Minibinder variants against a bacterial ArsC family protein

The site on this target mixes charge and grease at close quarters. Acidic Glu82 and Asp87 lie near basic Lys71 and Lys76, with Arg35 in a nearby loop, while Val62, Leu66, Leu68, Leu75, Leu83 and Leu90 offer nonpolar surface between them. A binder has to answer each charge with its opposite and still cover the nonpolar ground. The target is an ArsC family protein from Bacteria, a family best known for arsenate reductases, and the sequence shown may be one domain of it.

Target sequence: MTIFCYPNCSTCKRAIAYLESNGISYSYRNIQTQRPDKRELEAIIRQSGKDSKKFFNTSGQVYRSLALKEKLSHLKDDQILELLSSDGMLVKRPLLVCEQGVLVGFKESEWDAFFIRRGDAS

The starting design is a 70-residue minibinder that meets the site with two helices, helix 2 and helix 3, and the loop between them. Helix 2 is rich in arginine, and helix 3 mixes nonpolar and acidic residues.

Starting design: PPPPPPPPPRPPRVRRMRRIYRRLARRARNNRAIRLLRRILRMMERAENEEQQEIFFEIFEDAMEYILNQ

Modelled complex:
């Protein structure tokens, strides 16, 4: 399984601590320097079953500076993917990807439910 | 009275934004920001209708202002 993170992100640090304290193996990718390209992001979003707009880092400086909140409803999914793949700081982090699904952002209760369902309840 | 003429084509806005992009890219202080501008410019050039062109033009202007204020 792969986790996409940014090193100075406090939420990412909590997610990494969660994985390690539960003995869960993972591969680390820097969301900015090793970011998923458009095709990889499309596959991740499709696997997640979530709306592509849920993947934006809405608290981020780039998102806010481009005033995307008011504009996304006017865009097609392909255009949203193009924006998300253009700058890793636009993508919500941590982003956890494995065969069983995708977790976007860190919420301990959501991660608990996911790993119980996956069978990593040790 | 005769019908109003059709609105003129809008050739210069995309061309102006392309010129601005090229000038900024030549001075390349931030490759990440220039890549973002290029993607937005490309989406504006490929927009299927005037409504989408307007949305991407607004995004381009906001991105340019963001980059210049870095």
């Amino acid at each position: 399984m792969t986790i996409f993170c940014y090193p100075n992100c406090s939420t990412c640090k909590r997610a990494i601590a969660y994985l390690e304290s539960n003995g869960i193996s993972y591969s680390y990718r820097n969301i900015q320097t090793q970011r998923p390209d458009k095709r990889e992001l499309e596959a991740i979003i499709r696997q997640s079953g979530k709306d592509s707009k849920k993947f934006f880092n809405t608290s981020g400086q780039v998102y806010r500076s481009l005033a995307l909140k008011e504009k996304l409803s006017h865009l097609k999914d392909d255009q949203i993917l193009e924006l998300l793949s253009s700058d890793g700081m636009l993508v919500k982090r941590p982003l956890l990807v494995c065969e069983q699904g995708v977790l976007v952002g860190f919420k301990e209760s959501e991660w608990d439910a996911f790993f119980i369902r996956r069978g990593d309840a040790s | 009275p005769p019908p109003p003429p059709p609105p003129p084509p809008r050739p210069p806005r995309v061309r102006r934004m392309r010129r601005i992009y090229r000038r900024l890219a030549r001075r390349a202080r931030n490759n990440r920001a220039i890549r973002l501008l290029r993607r937005i410019l490309r989406m504006m050039e490929r927009a299927e209708n005037e409504e989408q062109q307007e949305i991407f033009f607004e995004i381009f202007e906001d991105a340019m202002e963001y980059i210049l204020n870095q």

Everything below, structures and binding effects alike, is computed rather than measured, and any of it may prove mistaken. Each variant is compared with the reference, meaning the best design so far, which at first is the starting design.

1. The first variant is Arg32→Lys/Ile55→Tyr. In the reference, Arg32 on helix 2 forms a salt bridge with the target's Asp87, and Ile55 on helix 3 lies against the target's Lys71 and His74. The variant ranks far worse, and the reference stays. The model no longer places the binder reliably, so no new contacts can be read. Lysine keeps the positive charge and tyrosine brings a larger, more polar side chain, but the pair cannot be separated and the cause remains open.

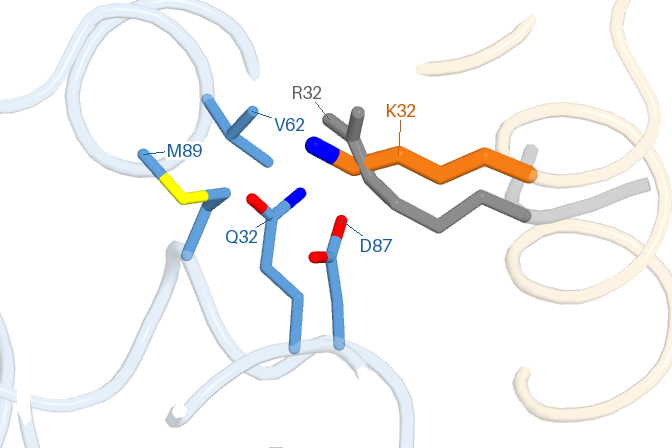
Arg32→Lys near target residues Gln32, Val62, Asp87 and Met89, with the old side chain in gray, the new one in orange and the target's residues in blue. Throughout, dashed lines are the polar contacts of just the one model drawn; the text goes by what most predictions agree on, which may be fewer bonds.

2. Next comes Met43→Phe/Glu48→Asn. Met43, on helix 2, touches the target's Glu82 and Leu83; Glu48, in the loop, pairs with the target's Lys76. The predicted effect is strongly negative, and the reference is kept. Again the binder has no dependable placement. Asparagine has no charge to offer Lys76, which may contribute, but the bulkier Phe43 changes at the same time.

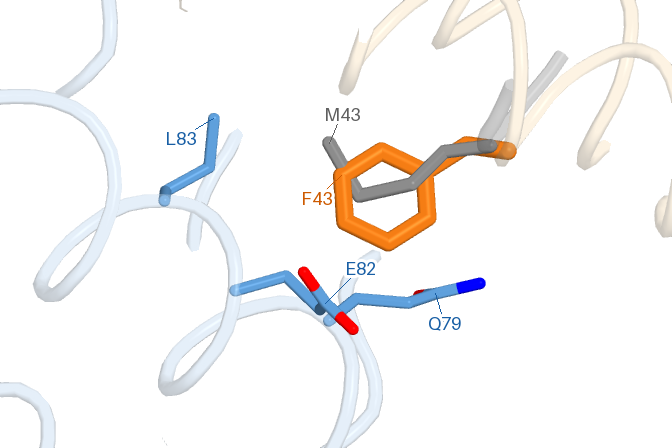
Met43→Phe near target residues Gln79, Glu82 and Leu83.

3. This variant is Arg39→Thr/Asp62→Asn. On helix 2, Arg39 has a salt bridge with the target's Glu82, hydrogen bonds to Ser85 and to the backbone of Glu82, and contact with Ser86, but it also sits near the target's Arg35, a like charge. On helix 3, Asp62 pairs with the target's Lys71 and touches Leu66. The variant is predicted to bind far better and becomes the new reference. Thr39 still rests against Glu82 and Ser86, and Asn62 hydrogen-bonds to the backbone of Leu66. Elsewhere, the binder's Glu58 now pairs with Lys71, and Gln52 hydrogen-bonds to the backbone of His74. Relief from the like charge at Arg35 may help, though the two substitutions are not separated.

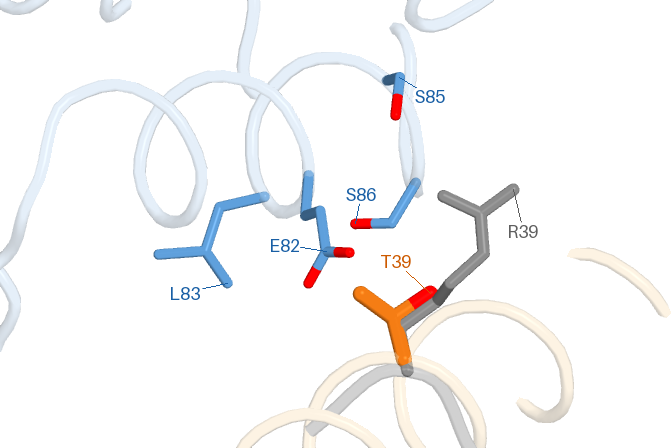
Arg39→Thr near target residues Glu82, Leu83, Ser85 and Ser86.

4. Arg32→Tyr/Arg46→Trp changes two arginines on helix 2. Arg32 pairs with the target's Asp87 and also touches Gln32 and Met89, while Arg46 pairs with the target's Glu82. This one ranks worse and is not carried forward. Tyr32 keeps only the contact with Gln32, and Trp46 finds no lasting partner. The binder's Arg35 also loses its hydrogen bond to the backbone of Ser86. Two salt bridges to acidic residues disappear together, a likely reason for the drop, but how much each matters is unknown.

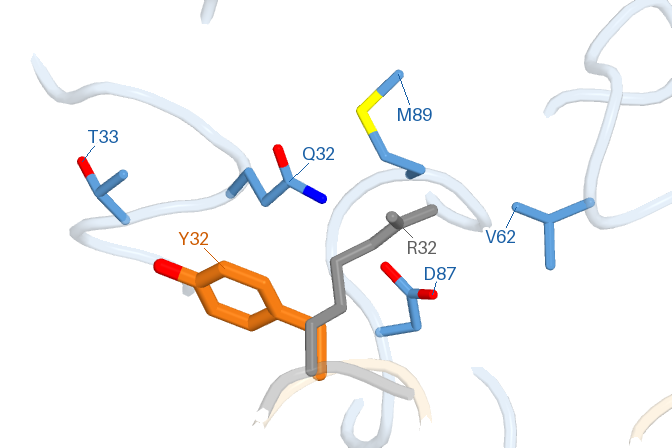
Arg32→Tyr near target residues Gln32, Thr33, Val62, Asp87 and Met89.

5. Tyr66→Trp swaps one aromatic residue for a larger one on helix 3, where Tyr66 lies against the target's Val62 and Ser65. The predicted effect is close to nil, and the reference does not change. Trp66 touches the same two residues, which fits the even result: the extra size seems to find nothing new to cover.

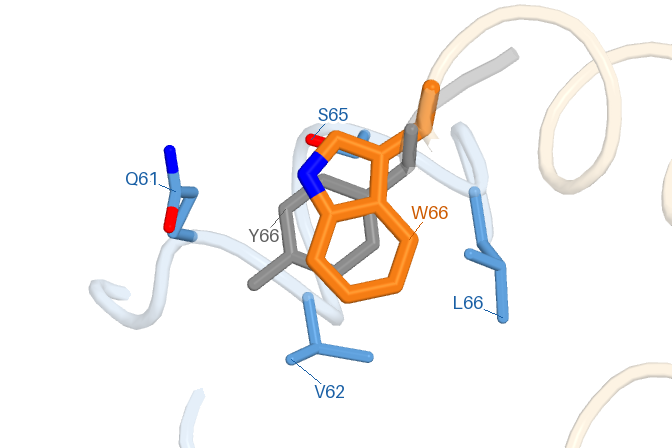
Tyr66→Trp near target residues Gln61, Val62, Ser65 and Leu66.

6. Ala33→Arg/Met43→Leu alters helix 2 twice. Ala33 has no lasting contact with the target, while Met43 touches the target's Gln79, Glu82 and Leu83. The variant ranks better, and both substitutions enter the reference. Yet Leu43 meets the same three residues as Met43, and Arg33 has no lasting contact of its own. The contacts therefore do not explain the gain, nor which change brings it.

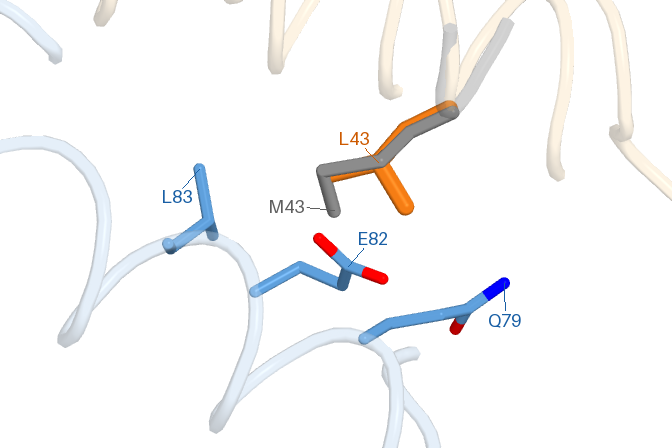
Met43→Leu near target residues Gln79, Glu82 and Leu83.

7. Arg35→Gln removes a charge from helix 2. The binder's Arg35 lies against the target's own Arg35, a like charge, and hydrogen-bonds to the backbone of the target's Ser86. The substitution is expected to hurt, and the reference stands. Gln35 only grazes the target's Arg35, and the hydrogen bond is gone. Removing the like charge does not pay here; the lost contacts accompany the drop but do not prove its cause.

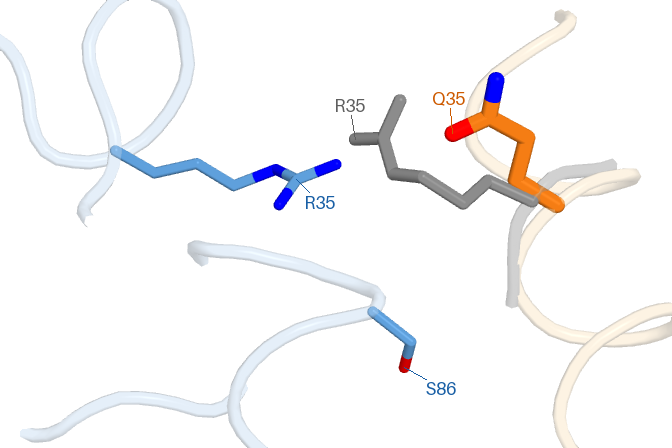
Arg35→Gln near target residues Arg35 and Ser86.

8. Arg32→Pro takes away the side chain that pairs with the target's Asp87 from helix 2. The predicted effect is positive, and Pro32 joins the reference. Pro32 itself makes only slight contact with the target's Gln32 and Asp87. Its neighbor Arg33 now forms the salt bridge with Asp87 and touches Val62, while the binder's Ala63 loses its contact with Leu66. Arg33 probably makes up for the lost charge, although that alone does not show why the variant comes out ahead.

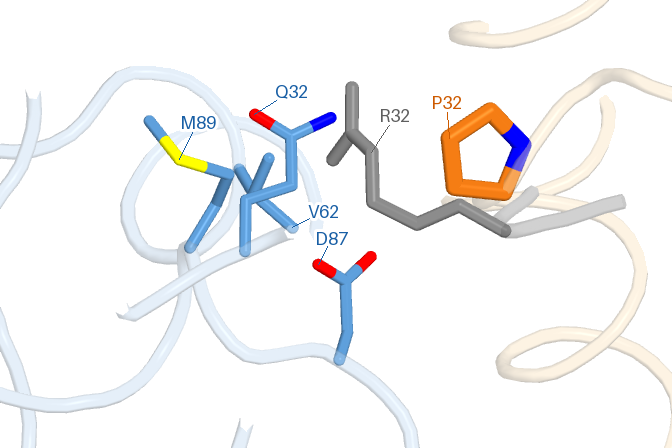
Arg32→Pro near target residues Gln32, Val62, Asp87 and Met89.

9. Arg35→Pro/Tyr66→Leu touches both helices. The binder's Arg35 lies against the target's Arg35 and Ser86 and hydrogen-bonds to the Ser86 backbone; Tyr66 covers the target's Val62 and Ser65. The variant ranks level with the reference, which is retained. Pro35 has only faint contact with Arg35 and Ser86, while Leu66 covers the same residues as Tyr66. That retained nonpolar contact may be part of why little changes.

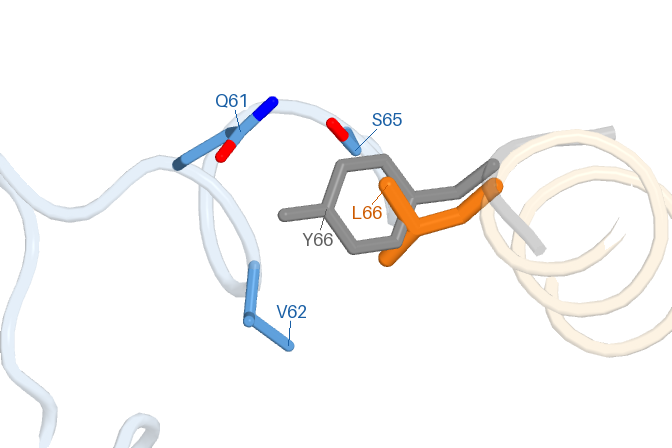
Tyr66→Leu near target residues Gln61, Val62 and Ser65.

10. Glu61→Gln neutralizes an acid on helix 3 that has no lasting contact with the target. No real change is predicted, and the reference remains. Gln61 makes no lasting contact either, so the charge at this position probably lies too far from the target to matter much.

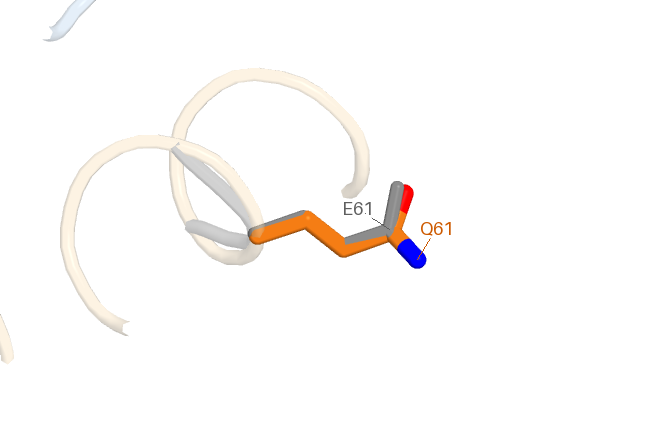
Glu61→Gln, with no target residue close enough to be drawn.

11. Gln53→Ser/Tyr66→Leu changes helix 3 at two places. Gln53 has no lasting contact with the target, and Tyr66 lies on the target's Val62 and Ser65. The variant and the reference rank about equally, so nothing is carried forward. Ser53 is as uninvolved as Gln53, and Leu66 keeps both of Tyr66's contacts. Elsewhere the binder's Arg46 pairs with Glu82, Glu48 touches Lys76 and Glu51 touches His74, yet these additions bring no predicted gain.

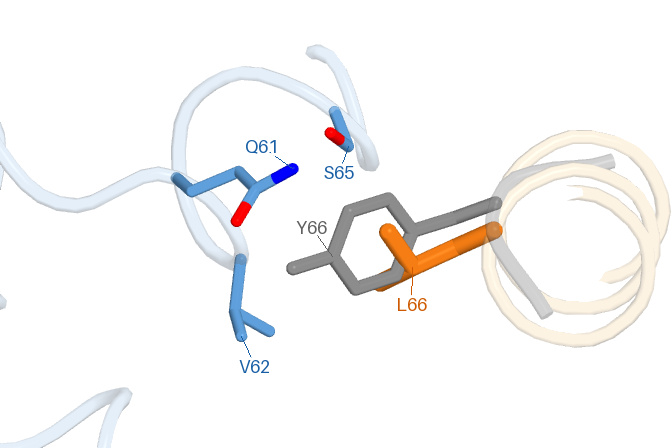
Tyr66→Leu, made alongside Gln53→Ser, near target residues Gln61, Val62 and Ser65.

12. Arg35→Pro is now made alone. The binder's Arg35 still touches the target's Arg35 and Ser86 and hydrogen-bonds to the Ser86 backbone. Its removal is expected neither to help nor to hurt, and the reference stays. Pro35 makes only marginal contact, while the binder's Arg33 gains contact with Asp87 and Met89, which may compensate. Gln35 ranked worse, but in a reference that still had Arg32, so the lost hydrogen bond is not a full explanation.

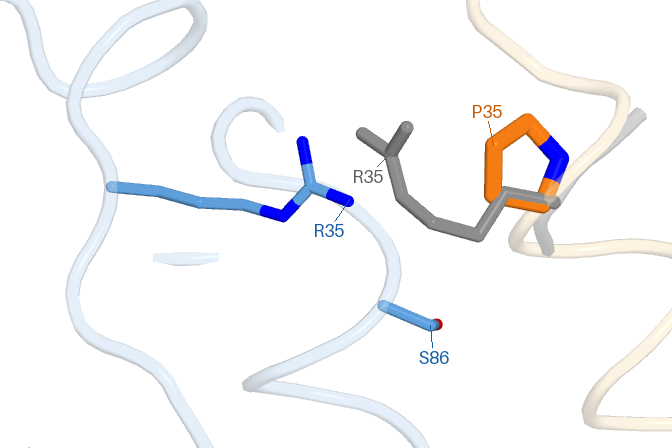
Arg35→Pro near target residues Arg35 and Ser86.

13. Tyr66→Leu, also alone, replaces an aromatic side chain with a smaller nonpolar one over the target's Val62 and Ser65. It ranks on a par with the reference and is not adopted. Leu66 touches the same two residues, which suggests that an aromatic ring is not essential here.

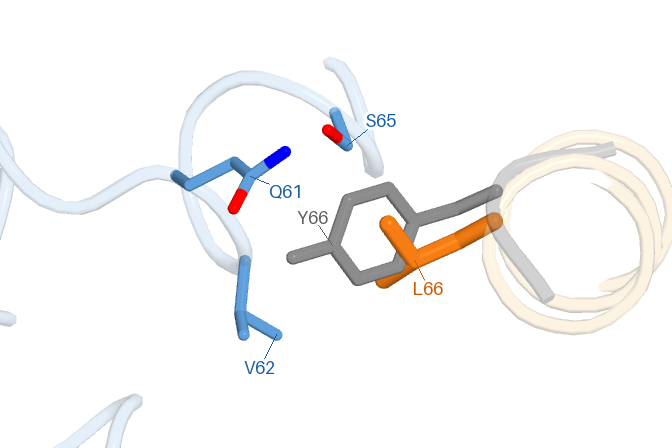
Tyr66→Leu as a single substitution near target residues Gln61, Val62 and Ser65.

14. Arg33→Asp/Glu58→Arg reverses two charges. Arg33 on helix 2 pairs with the target's Asp87 and touches Val62; Glu58 on helix 3 pairs with the target's Lys71. The variant is predicted to bind worse, and the reference holds. Asp33 now sits near Asp87, acid beside acid, and Arg58 has little contact with Lys71. Losing both attractions likely costs binding in the model, though the share of each is not known.

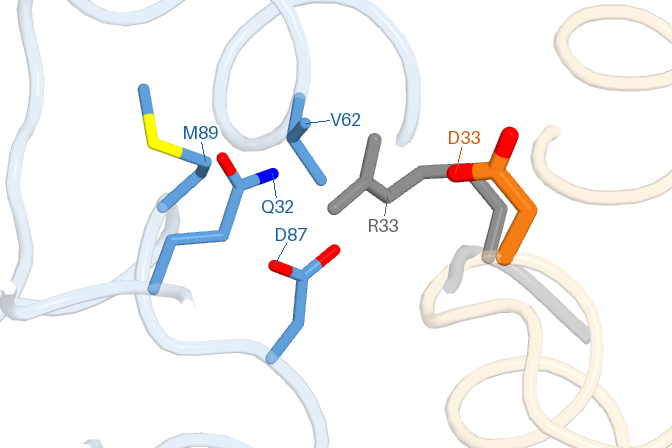
Arg33→Asp near target residues Gln32, Val62, Asp87 and Met89.

15. Tyr66→Ala cuts the side chain that covers the target's Val62 and Ser65 down to a single methyl group. It ranks worse and is dropped. Ala66 has only a weak contact with Ser65 and none with Val62. The likely reason is size: tryptophan and leucine reach both residues, and alanine is too small.

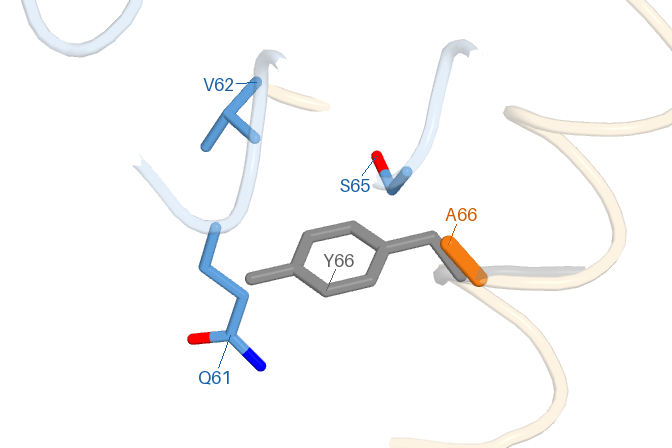
Tyr66→Ala near target residues Gln61, Val62 and Ser65.

16. Leu36→Lys/Phe56→Tyr makes two nonpolar positions more polar. Leu36 on helix 2 touches the target's Leu66, Asp87 and Leu90, and Phe56 on helix 3 touches the target's Leu75 and Gln79. The predicted effect is heavily negative, and the reference is unchanged. With no trustworthy placement, the new contacts are unknown. A charged lysine suits a leucine-lined spot poorly, which may be much of the problem, but Tyr56 cannot be ruled out.

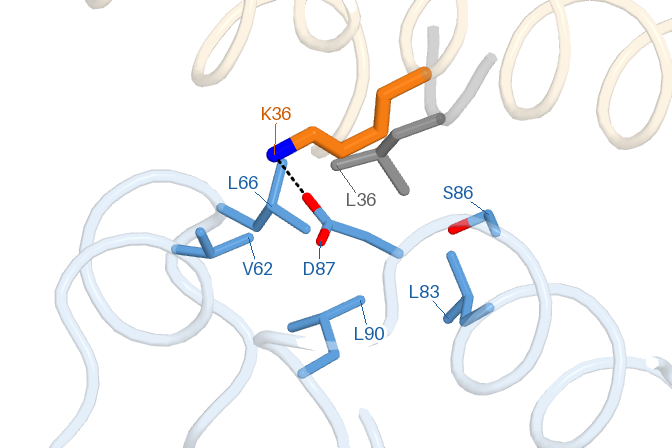
Leu36→Lys near target residues Val62, Leu66, Leu83, Ser86, Asp87 and Leu90.

17. Phe56→Trp enlarges the aromatic side chain that lies on the target's Leu75 and Gln79. The variant ranks about the same, so the reference is left as it is. Trp56 keeps both contacts and adds Leu83, but the binder's Leu43 loses its own contact with Leu83. One contact seems to replace the other, consistent with the lack of net change.

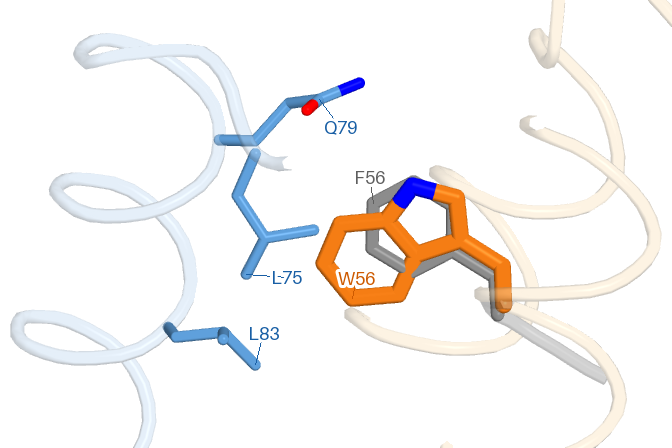
Phe56→Trp near target residues Leu75, Gln79 and Leu83.

The best design overall is the reference set by Arg32→Pro. It carries Pro32, Arg33, Thr39, Leu43 and Asn62, and it is predicted to bind far better than the starting design, with a confidently modelled interface.

Final design: PPPPPPPPPRPPRVRRMRRIYRRLARRARNNPRIRLLRTILRLMERAENEEQQEIFFEIFENAMEYILNQ

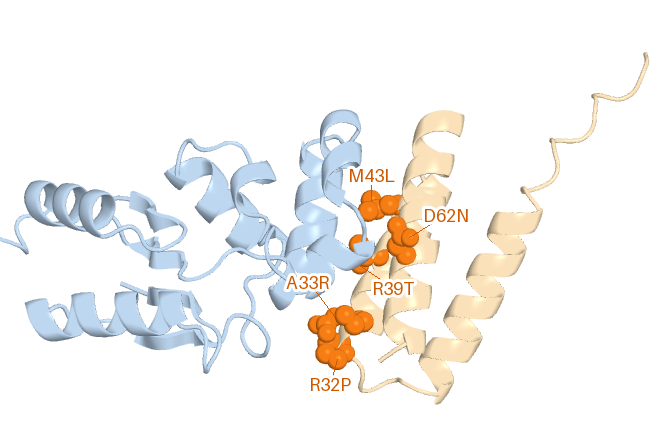
The whole final complex, with the target in pale blue, the binder in pale orange and the side chains that differ from the start as orange spheres.

What this target wants, as far as the predictions go, is a nonpolar core framed by matched charges. Leu36, Leu43, Ile55, Phe56 and Ile59 form most of that core, over the target's Leu66, Leu68, Leu75, Leu83 and Leu90 and alongside Lys71 and His74. Position 66 favors a side chain large enough to cover Val62 and Ser65: tyrosine, tryptophan and leucine rank alike, and alanine ranks worse. At position 56, phenylalanine and tryptophan serve equally well. Around the core, the model favors arginine at 33 facing Asp87, arginine at 42 facing Glu82, and glutamate at 48 and 58 facing Lys76 and Lys71. Thr39 and Asn62 are favored as a pair, with their separate worth untested. Position 32 needs no charge once Arg33 is present, and position 35 accepts proline in the final design, although glutamine ranked worse earlier. The predictions advise against reversing the charges at 33 and 58 together, or combining lysine at 36 with tyrosine at 56. The poor results for Lys32 with Tyr55, and for Phe43 with Asn48, are also warnings about pairs, not verdicts on single residues.